# Substitutions in a minibinder against an Eggerthella HicB family antitoxin

The target was a toxin-antitoxin system HicB family antitoxin from Eggerthella.

Target sequence: MSEAGRSNMLSYRGYSTFVRYDTASGRLYGKLEGVRAYVDYELDDRYGSVEEAFREAVDDYLAYCEDAGIVPEKPYSGKFNVRVTPTLHAAAAAKADREGTTLNNVVKEALAAYV

Starting binder: ENFRILIDFLRSMNDSFKRAMVKVIKRFPDEIDIEDLELIAYRFARKIKDKDLSEEEIERIFEEKLEKYLQ

In silico complex, binder last:
Amino acid sequence: MSEAGRSNMLSYRGYSTFVRYDTASGRLYGKLEGVRAYVDYELDDRYGSVEEAFREAVDDYLAYCEDAGIVPEKPYSGKFNVRVTPTLHAAAAAKADREGTTLNNVVKEALAAYV
Amino acid sequence: ENFRILIDFLRSMNDSFKRAMVKVIKRFPDEIDIEDLELIAYRFARKIKDKDLSEEEIERIFEEKLEKYLQ
Repeated sequence: MSEAGRSNMLSYRGYSTFVRYDTASGRLYGKLEGVRAYVDYELDDRYGSVEEAFREAVDDYLAYCEDAGIVPEKPYSGKFNVRVTPTLHAAAAAKADREGTTLNNVVKEALAAYV
Repeated sequence: ENFRILIDFLRSMNDSFKRAMVKVIKRFPDEIDIEDLELIAYRFARKIKDKDLSEEEIERIFEEKLEKYLQ
């Protein structure tokens, strides 16, 4: 049984969003994260859920890119460079060896636990 | 060239819709990125394509979308 509360993050077709709540209007809303393009959405009477609004926003963006002949932006690719201390590097590598896994996986699990 | 998709899309819409959008765009100075404006207009047109809105309603709604973008 999970003790975690409901996540405000949604994902669809490789795009992500953080759902926000506007207390003045009472509406759930957000935008696509990790891309330059401005793609927003809002839960209104057309949708049964904010997830439906978000998925339509992603579909709209991809349709626009197709019609415009544009390669859609990929948000965070999952690949990035970091610099750590030599001591931390060695500790992570040793953990990977002990557990029969990769340094990359050790870093992925650590990030997942922390964020 | 950056406006090619928007121009083609606007040409396919009725004159009332086109007039409304042009009026609103003229009221916002050069603070809007052209590519962002095109995408916002594209999505807006798709959302209201099957609705029977007056020119004034189209102006109001589109202006609201641009105001959200600029905040």

All structures and binding effects here were computed, and would need experiments to confirm them.

## Design 1: tryptophan in place of Asp36, phenylalanine in place of Tyr42

This variant's predicted engagement with the target faded sharply, so the starting binder remained the template. Both substitutions sat on binder helix 3, where Asp36 had formed a salt bridge with the target's Arg36. Tyr42 had rested against the target's Ala63, Tyr64 and Asp67, hydrogen bonding to the last. Tryptophan lacks the charge and phenylalanine the hydroxyl, so either could have mattered, but the variant could not be placed reliably on the target.

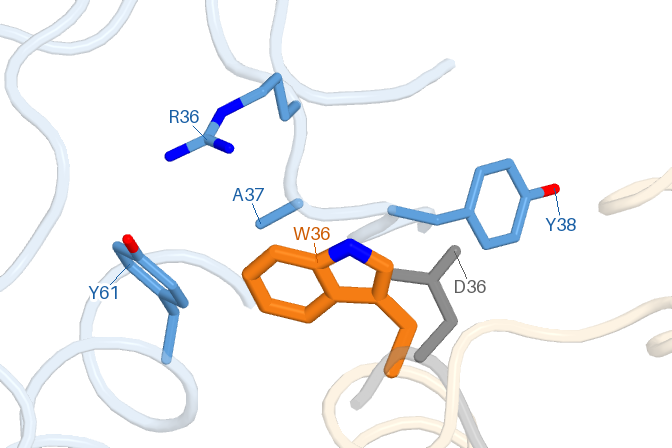
Tryptophan in place of binder Asp36 near target Arg36, Ala37, Tyr38 and Tyr61, with the old side chain gray, the new one orange and target residues blue. The close-ups each come from a single predicted structure, whose polar contacts are dashed; some don't hold up in repeat predictions, and the text doesn't count them.

## Design 2: phenylalanine in place of Ile5, leucine in place of Tyr42, tryptophan in place of Arg43, arginine in place of Lys47

The probable effect was a severe impairment, and the template stayed. Ile5, on helix 1, had touched the target's Asp67 and Ala68. Arg43, on helix 3, had formed salt bridges with the target's Asp40 and Asp60 and hydrogen bonded to the Asp40 backbone. Losing that charge along with the Tyr42 hydroxyl was a plausible cause, though no dependable complex emerged to show it.

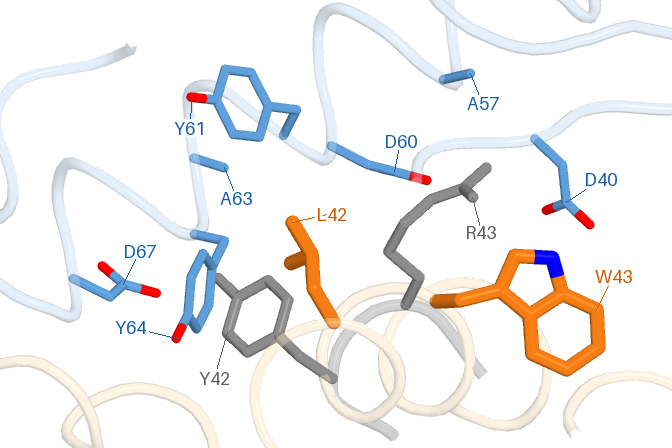
Tryptophan in place of Arg43 and leucine in place of Tyr42, laid onto the earlier design's pose near target Asp40, Asp60, Tyr64 and Asp67.

## Design 3: methionine in place of Ile5, tryptophan in place of Arg43

Predicted binding after these substitutions was far weaker, and neither was kept. The binding mode was again uncertain, this time with Tyr42 intact. That pointed toward position 43, where a neutral ring would poorly replace an arginine bridging two target aspartates, although methionine could have contributed.

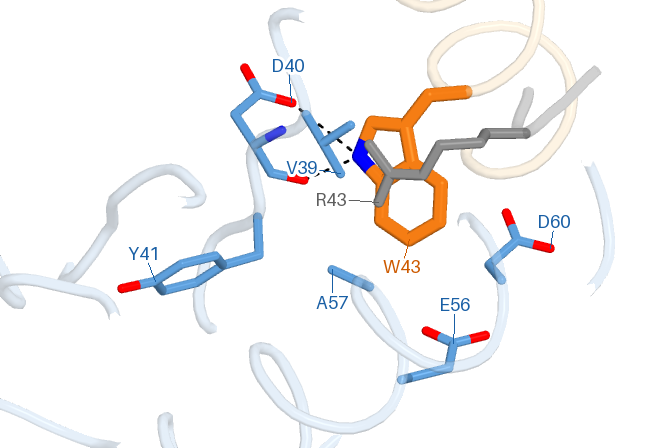
Tryptophan in place of Arg43 near target Val39, Asp40, Ala57 and Asp60.

## Design 4: valine in place of Ile5, proline in place of Asp33

This variant was expected to bind on par with the template, which was retained. Val5 added the target's Tyr64 to its contacts with Asp67 and Ala68. In the binder's loop, Pro33 gave up a faint contact with the target's Arg36, and binder Glu35 lost its salt bridge to that residue. Small gains and losses may have cancelled.

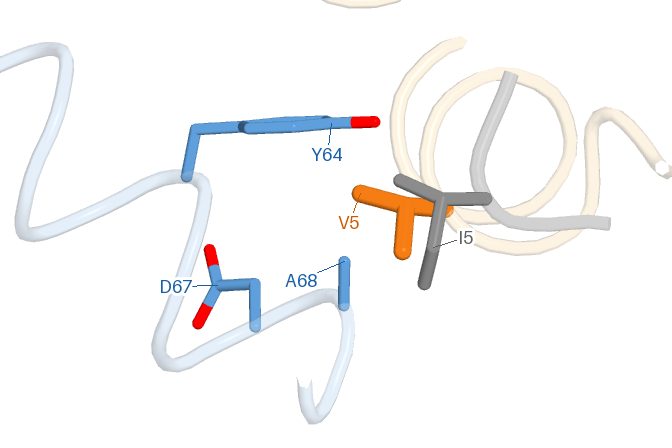
Valine in place of Ile5 beside target Tyr64, Asp67 and Ala68.

## Design 5: leucine in place of Glu35, tyrosine in place of Ile40, glutamine in place of Tyr42, tyrosine in place of Arg43

Relative to the template, this was predicted to be a much poorer binder, and it was dropped. Glu35 had paired with the target's Arg36, and Ile40 had leaned on the target's Tyr38. Replacing both along with Tyr42 and Arg43 rewrote much of helix 3's binding face, and without a credible complex no single cause could be identified.

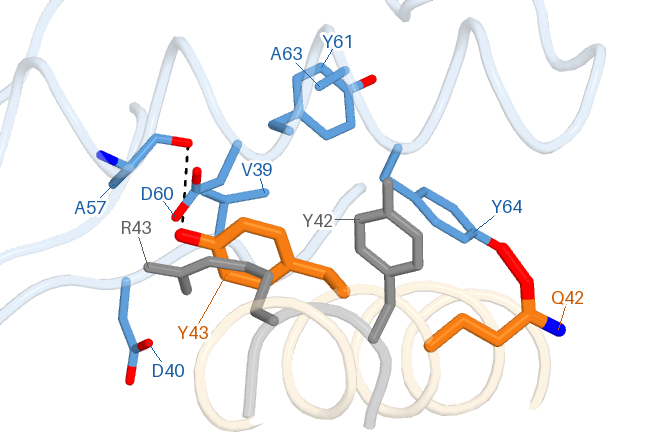
Tyrosine in place of Arg43 and glutamine in place of Tyr42 near target Asp40, Asp60, Ala63 and Tyr64.

## Design 6: glutamine in place of Glu35, arginine in place of Lys47

This pair amounted to a predicted upgrade to binding and became the template. Lys47, on helix 3, had lain against the target's like-charged Arg46. Arg47 stayed there but also formed salt bridges with the target's Glu56 and Asp60, probably helped by its longer reach and broad charged tip. Gln35 traded the salt bridge with the target's Arg36 for contact with Tyr64. Either substitution could have supplied the gain.

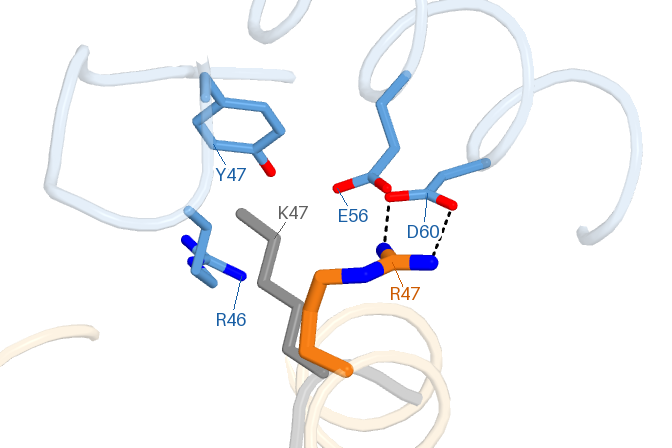
Arginine in place of Lys47 among target Arg46, Tyr47, Glu56 and Asp60.

## Design 7: tyrosine in place of Asp33, serine in place of Leu39, tyrosine in place of Arg46, valine in place of Tyr69

Engagement with the target likely fell steeply, leaving design 6 as the template. Binder Leu39 had nestled against the target's Tyr61 and Tyr64, binder Arg46 had paired with the target's Asp60, and Tyr69 on helix 4 had touched the target's Tyr38. The substitutions removed both hydrophobic bulk and charge, and the modelled placement was too uncertain to separate their effects.

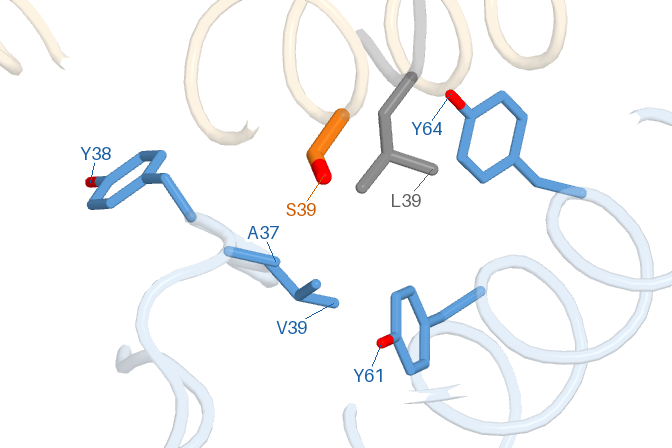
Serine in place of Leu39 near target Tyr38, Val39, Tyr61 and Tyr64.

## Design 8: phenylalanine in place of Glu38, phenylalanine in place of Leu39

The computed verdict was a probable impairment, and the template stood. Phe38 still touched the target's Tyr64 but lacked glutamate's hydrogen bond to it. Phe39 added the target's Val39 and Asp60 to leucine's contacts, while binder Ile40 lost the target's Tyr38 and Arg47 no longer rested on the target's Glu56. The larger rings may have nudged helix 3 out of position.

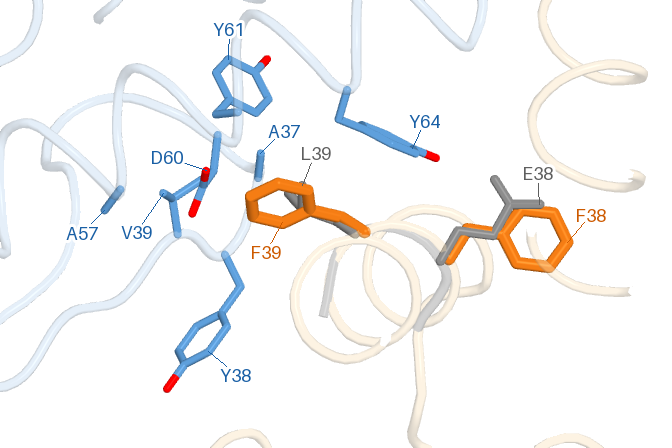
Phenylalanines in place of Leu39 and Glu38 near target Val39, Asp60, Tyr61 and Tyr64.

## Design 9: proline in place of Asn2, leucine in place of Ile40

Modelled binding was about the same, and neither substitution was carried forward. Position 2 made no lasting target contact either way, and Leu40 met the target's Tyr38 as the similarly sized isoleucine had. Binder Arg47 lost both salt bridges without an evident penalty, a reason not to credit them alone for design 6.

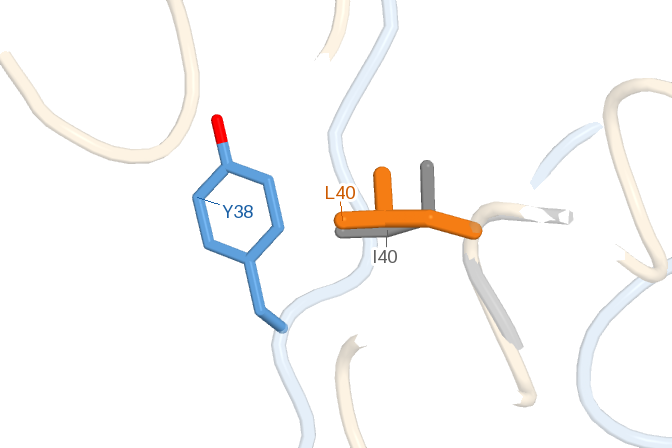
Leucine in place of Ile40 beside target Tyr38.

## Design 10: tryptophan in place of Asp33, asparagine in place of Leu39

This variant was expected to bind far more weakly than the template and was set aside. Trp33 made no lasting target contact. Asn39 hydrogen bonded to the target's Tyr38 backbone and still touched Tyr64, but lost Tyr61. Binder Arg43 found new contacts while losing its salt bridge to the target's Asp60, and binder Asp36 lost its bridge to the target's Arg36. A polar side chain apparently substituted poorly for leucine against the two tyrosines, though it was not tested alone.

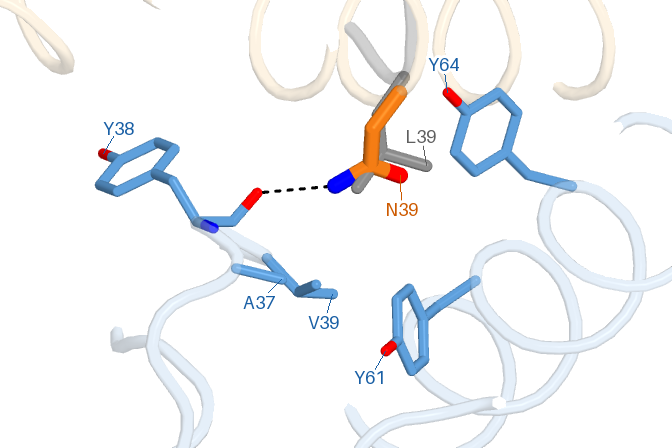
Asparagine in place of Leu39 near target Tyr38, Tyr61 and Tyr64.

## Design 11: proline in place of Glu38, threonine in place of Ile40, phenylalanine in place of Tyr42, glutamine in place of Arg43

These substitutions made a far poorer predicted binder than the template, and none was kept. No trustworthy complex was obtained. Proline tends to disrupt helices, threonine offers less hydrophobic surface, phenylalanine cannot hydrogen bond to the target's Asp67, and glutamine cannot form salt bridges with its Asp40 and Asp60. Any of these could have contributed.

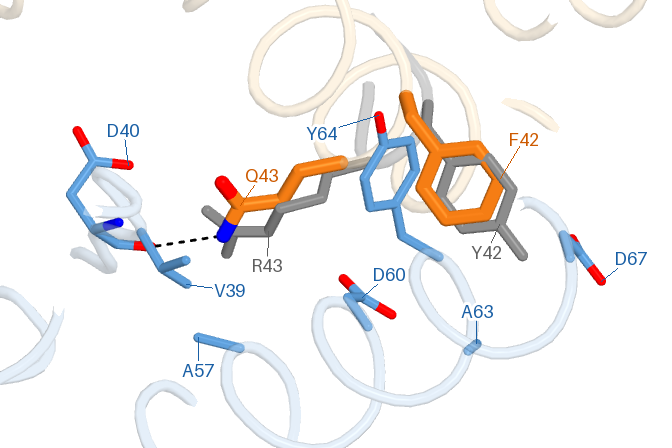
Phenylalanine in place of Tyr42 and glutamine in place of Arg43 near target Asp40, Asp60, Tyr64 and Asp67.

## Design 12: threonine in place of Gln35, valine in place of Arg47

This pair came out as a large predicted downgrade, so the template was unchanged. Thr35 lost contact with the target's Tyr64. Val47 only grazed the target's Arg46 and no longer reached Glu56 or Asp60, and binder Asp36 lost its salt bridge. Both new side chains are short and beta-branched, so reduced reach and a less stable helix were plausible causes.

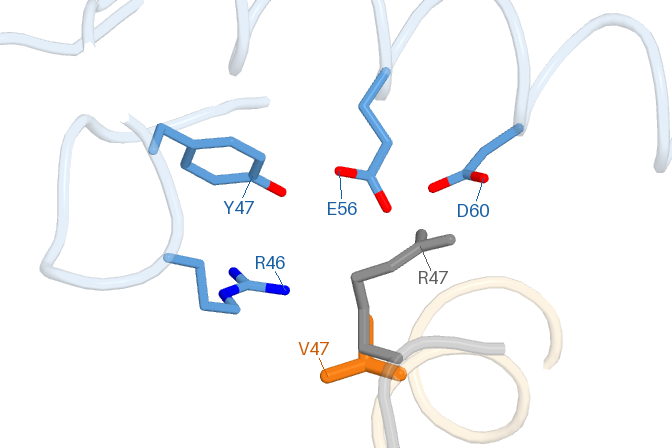
Valine in place of Arg47 near target Arg46, Tyr47, Glu56 and Asp60.

## Design 13: valine in place of Ile5, glycine in place of Asp33, glutamate in place of Asp36, asparagine in place of Lys51

Predicted engagement dropped heavily, and design 6 remained the template. Val5 again touched the target's Tyr64, Asp67 and Ala68, while loop residues Gly33 and Asn51 made little or no contact. Glu36 hydrogen bonded to the target's Tyr38 backbone instead of pairing with Arg36. Binder Ile40 lost the target's Tyr38, Tyr42 its packing against the target's Asp67, and Arg43 its bridge to the target's Asp60. The longer acid or the flexible glycine may have shifted helix 3.

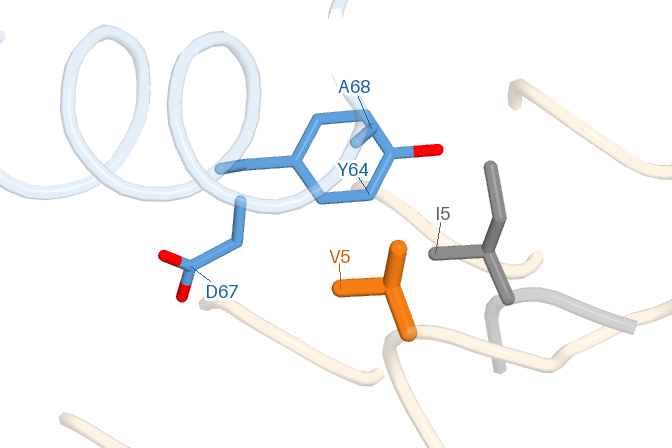
Valine in place of Ile5 next to target Tyr64, Asp67 and Ala68.

## Design 14: glutamate in place of Asp33, phenylalanine in place of Asp36, isoleucine in place of Arg46, lysine in place of Tyr69

The likely result was a major impairment, and the template held. The substitutions removed the charges that had paired with the target's Arg36 and Asp60, along with a ring that had touched its Tyr38. Those losses could explain the outcome, but the variant had no well-defined position on the target.

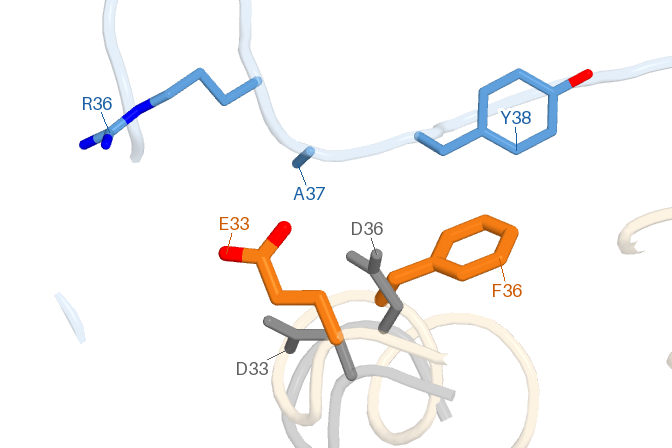
Phenylalanine in place of Asp36 and glutamate in place of Asp33 near target Arg36, Ala37 and Tyr38.

## Design 15: valine in place of Ile5, tyrosine in place of Met13, threonine in place of Phe17, glutamine in place of Pro29

Computed binding was stronger, and all four substitutions entered the template. Ile5 had touched only the target's Ala68 in design 6, whereas Val5 also reached Tyr64 and Asp67. Binder Arg46 added close packing against the target's Asp60. Loop position 13 and helix 2 positions 17 and 29 made no lasting target contact, so any effect was presumably through the fold. Valine had also appeared in designs 4 and 13 without a gain, so the contacts did not fully explain this one.

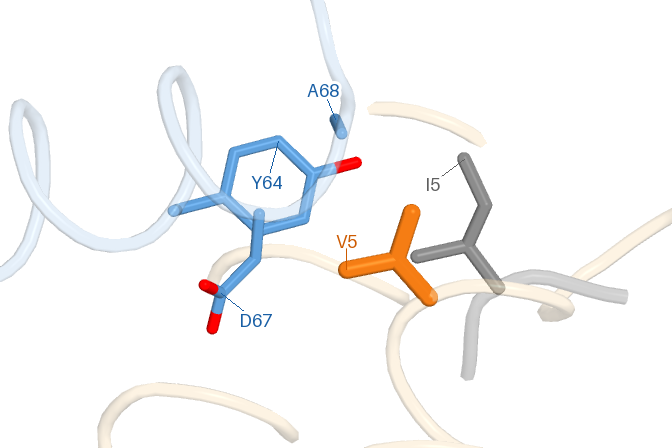
Valine in place of Ile5 alongside target Tyr64, Asp67 and Ala68.

## Design 16: isoleucine in place of Val5, glutamine in place of Glu38

This variant was expected to bind more weakly than the template and was not adopted. Ile5 touched only the target's Ala68, and binder Arg46 lost its packing against the target's Asp60. Gln38 kept both the hydrogen bond and the packing with the target's Tyr64. That suggested valine fitted better here, although losing the charge at position 38 could also have mattered.

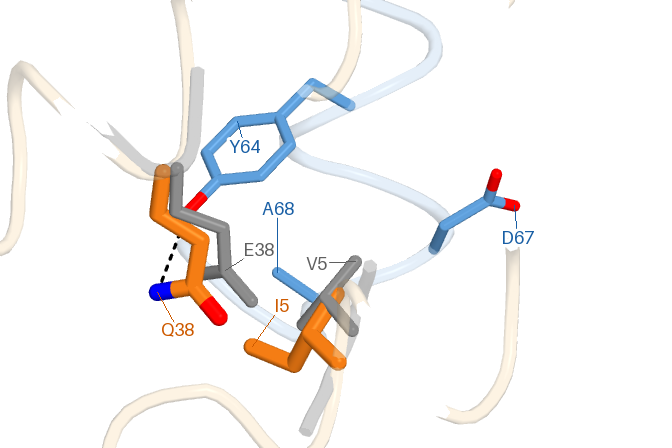
Isoleucine in place of Val5 and glutamine in place of Glu38 near target Tyr64, Asp67 and Ala68.

## Design 17: alanine in place of Val22, arginine in place of Glu64

Relative to the template, this was predicted to be a roughly equivalent binder, and the template was retained. Binder positions 22, on helix 2, and 64, on helix 4, had no lasting target contact before or after, which probably explained the tolerance.

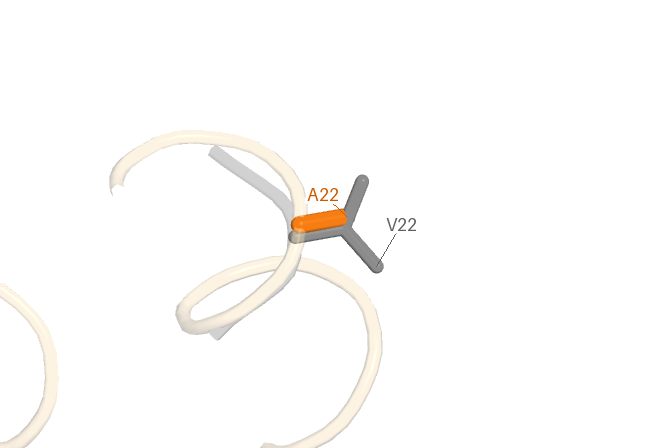
Alanine in place of Val22, with no target residue close enough to be drawn.

## What the predictions favored

Design 15 was the best overall, with a confidently modelled interface and far better predicted binding than the start. It carried Val5, Tyr13, Thr17, Gln29, Gln35 and Arg47.

Final binder: ENFRVLIDFLRSYNDSTKRAMVKVIKRFQDEIDIQDLELIAYRFARRIKDKDLSEEEIERIFEEKLEKYLQ

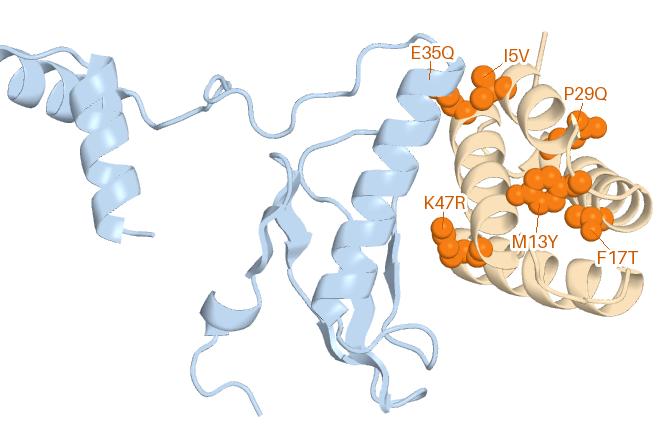
The final complex, with the target pale blue, the binder pale orange and side chains that differ from the start as orange spheres.

Binder helix 3 carried most of the interface. The predictions favored arginines at binder positions 43, 46 and 47, facing the target's Asp40, Glu56 and Asp60, with binder Lys65 and Lys68 pairing with the target's Asp40 and Glu42. The target's Arg36 was met by binder Asp33 and Asp36.

Against the target's Tyr61 and Tyr64, the predictions favored leucine at binder position 39, flanked by Glu38 and Tyr42, which hydrogen bonded to the target's Tyr64 and Asp67 respectively. A compact valine at position 5 fitted beside the target's Ala68. The target's Tyr38 accepted isoleucine or leucine at position 40, alongside binder Tyr69.

Every design that replaced binder Asp36, Glu38, Leu39, Tyr42, Arg43 or Arg46 was predicted to bind worse, though always with other substitutions present. The predictions therefore argued against swapping these charged residues for hydrophobic ones, removing the Tyr42 hydroxyl, or making position 39 polar or bulkier.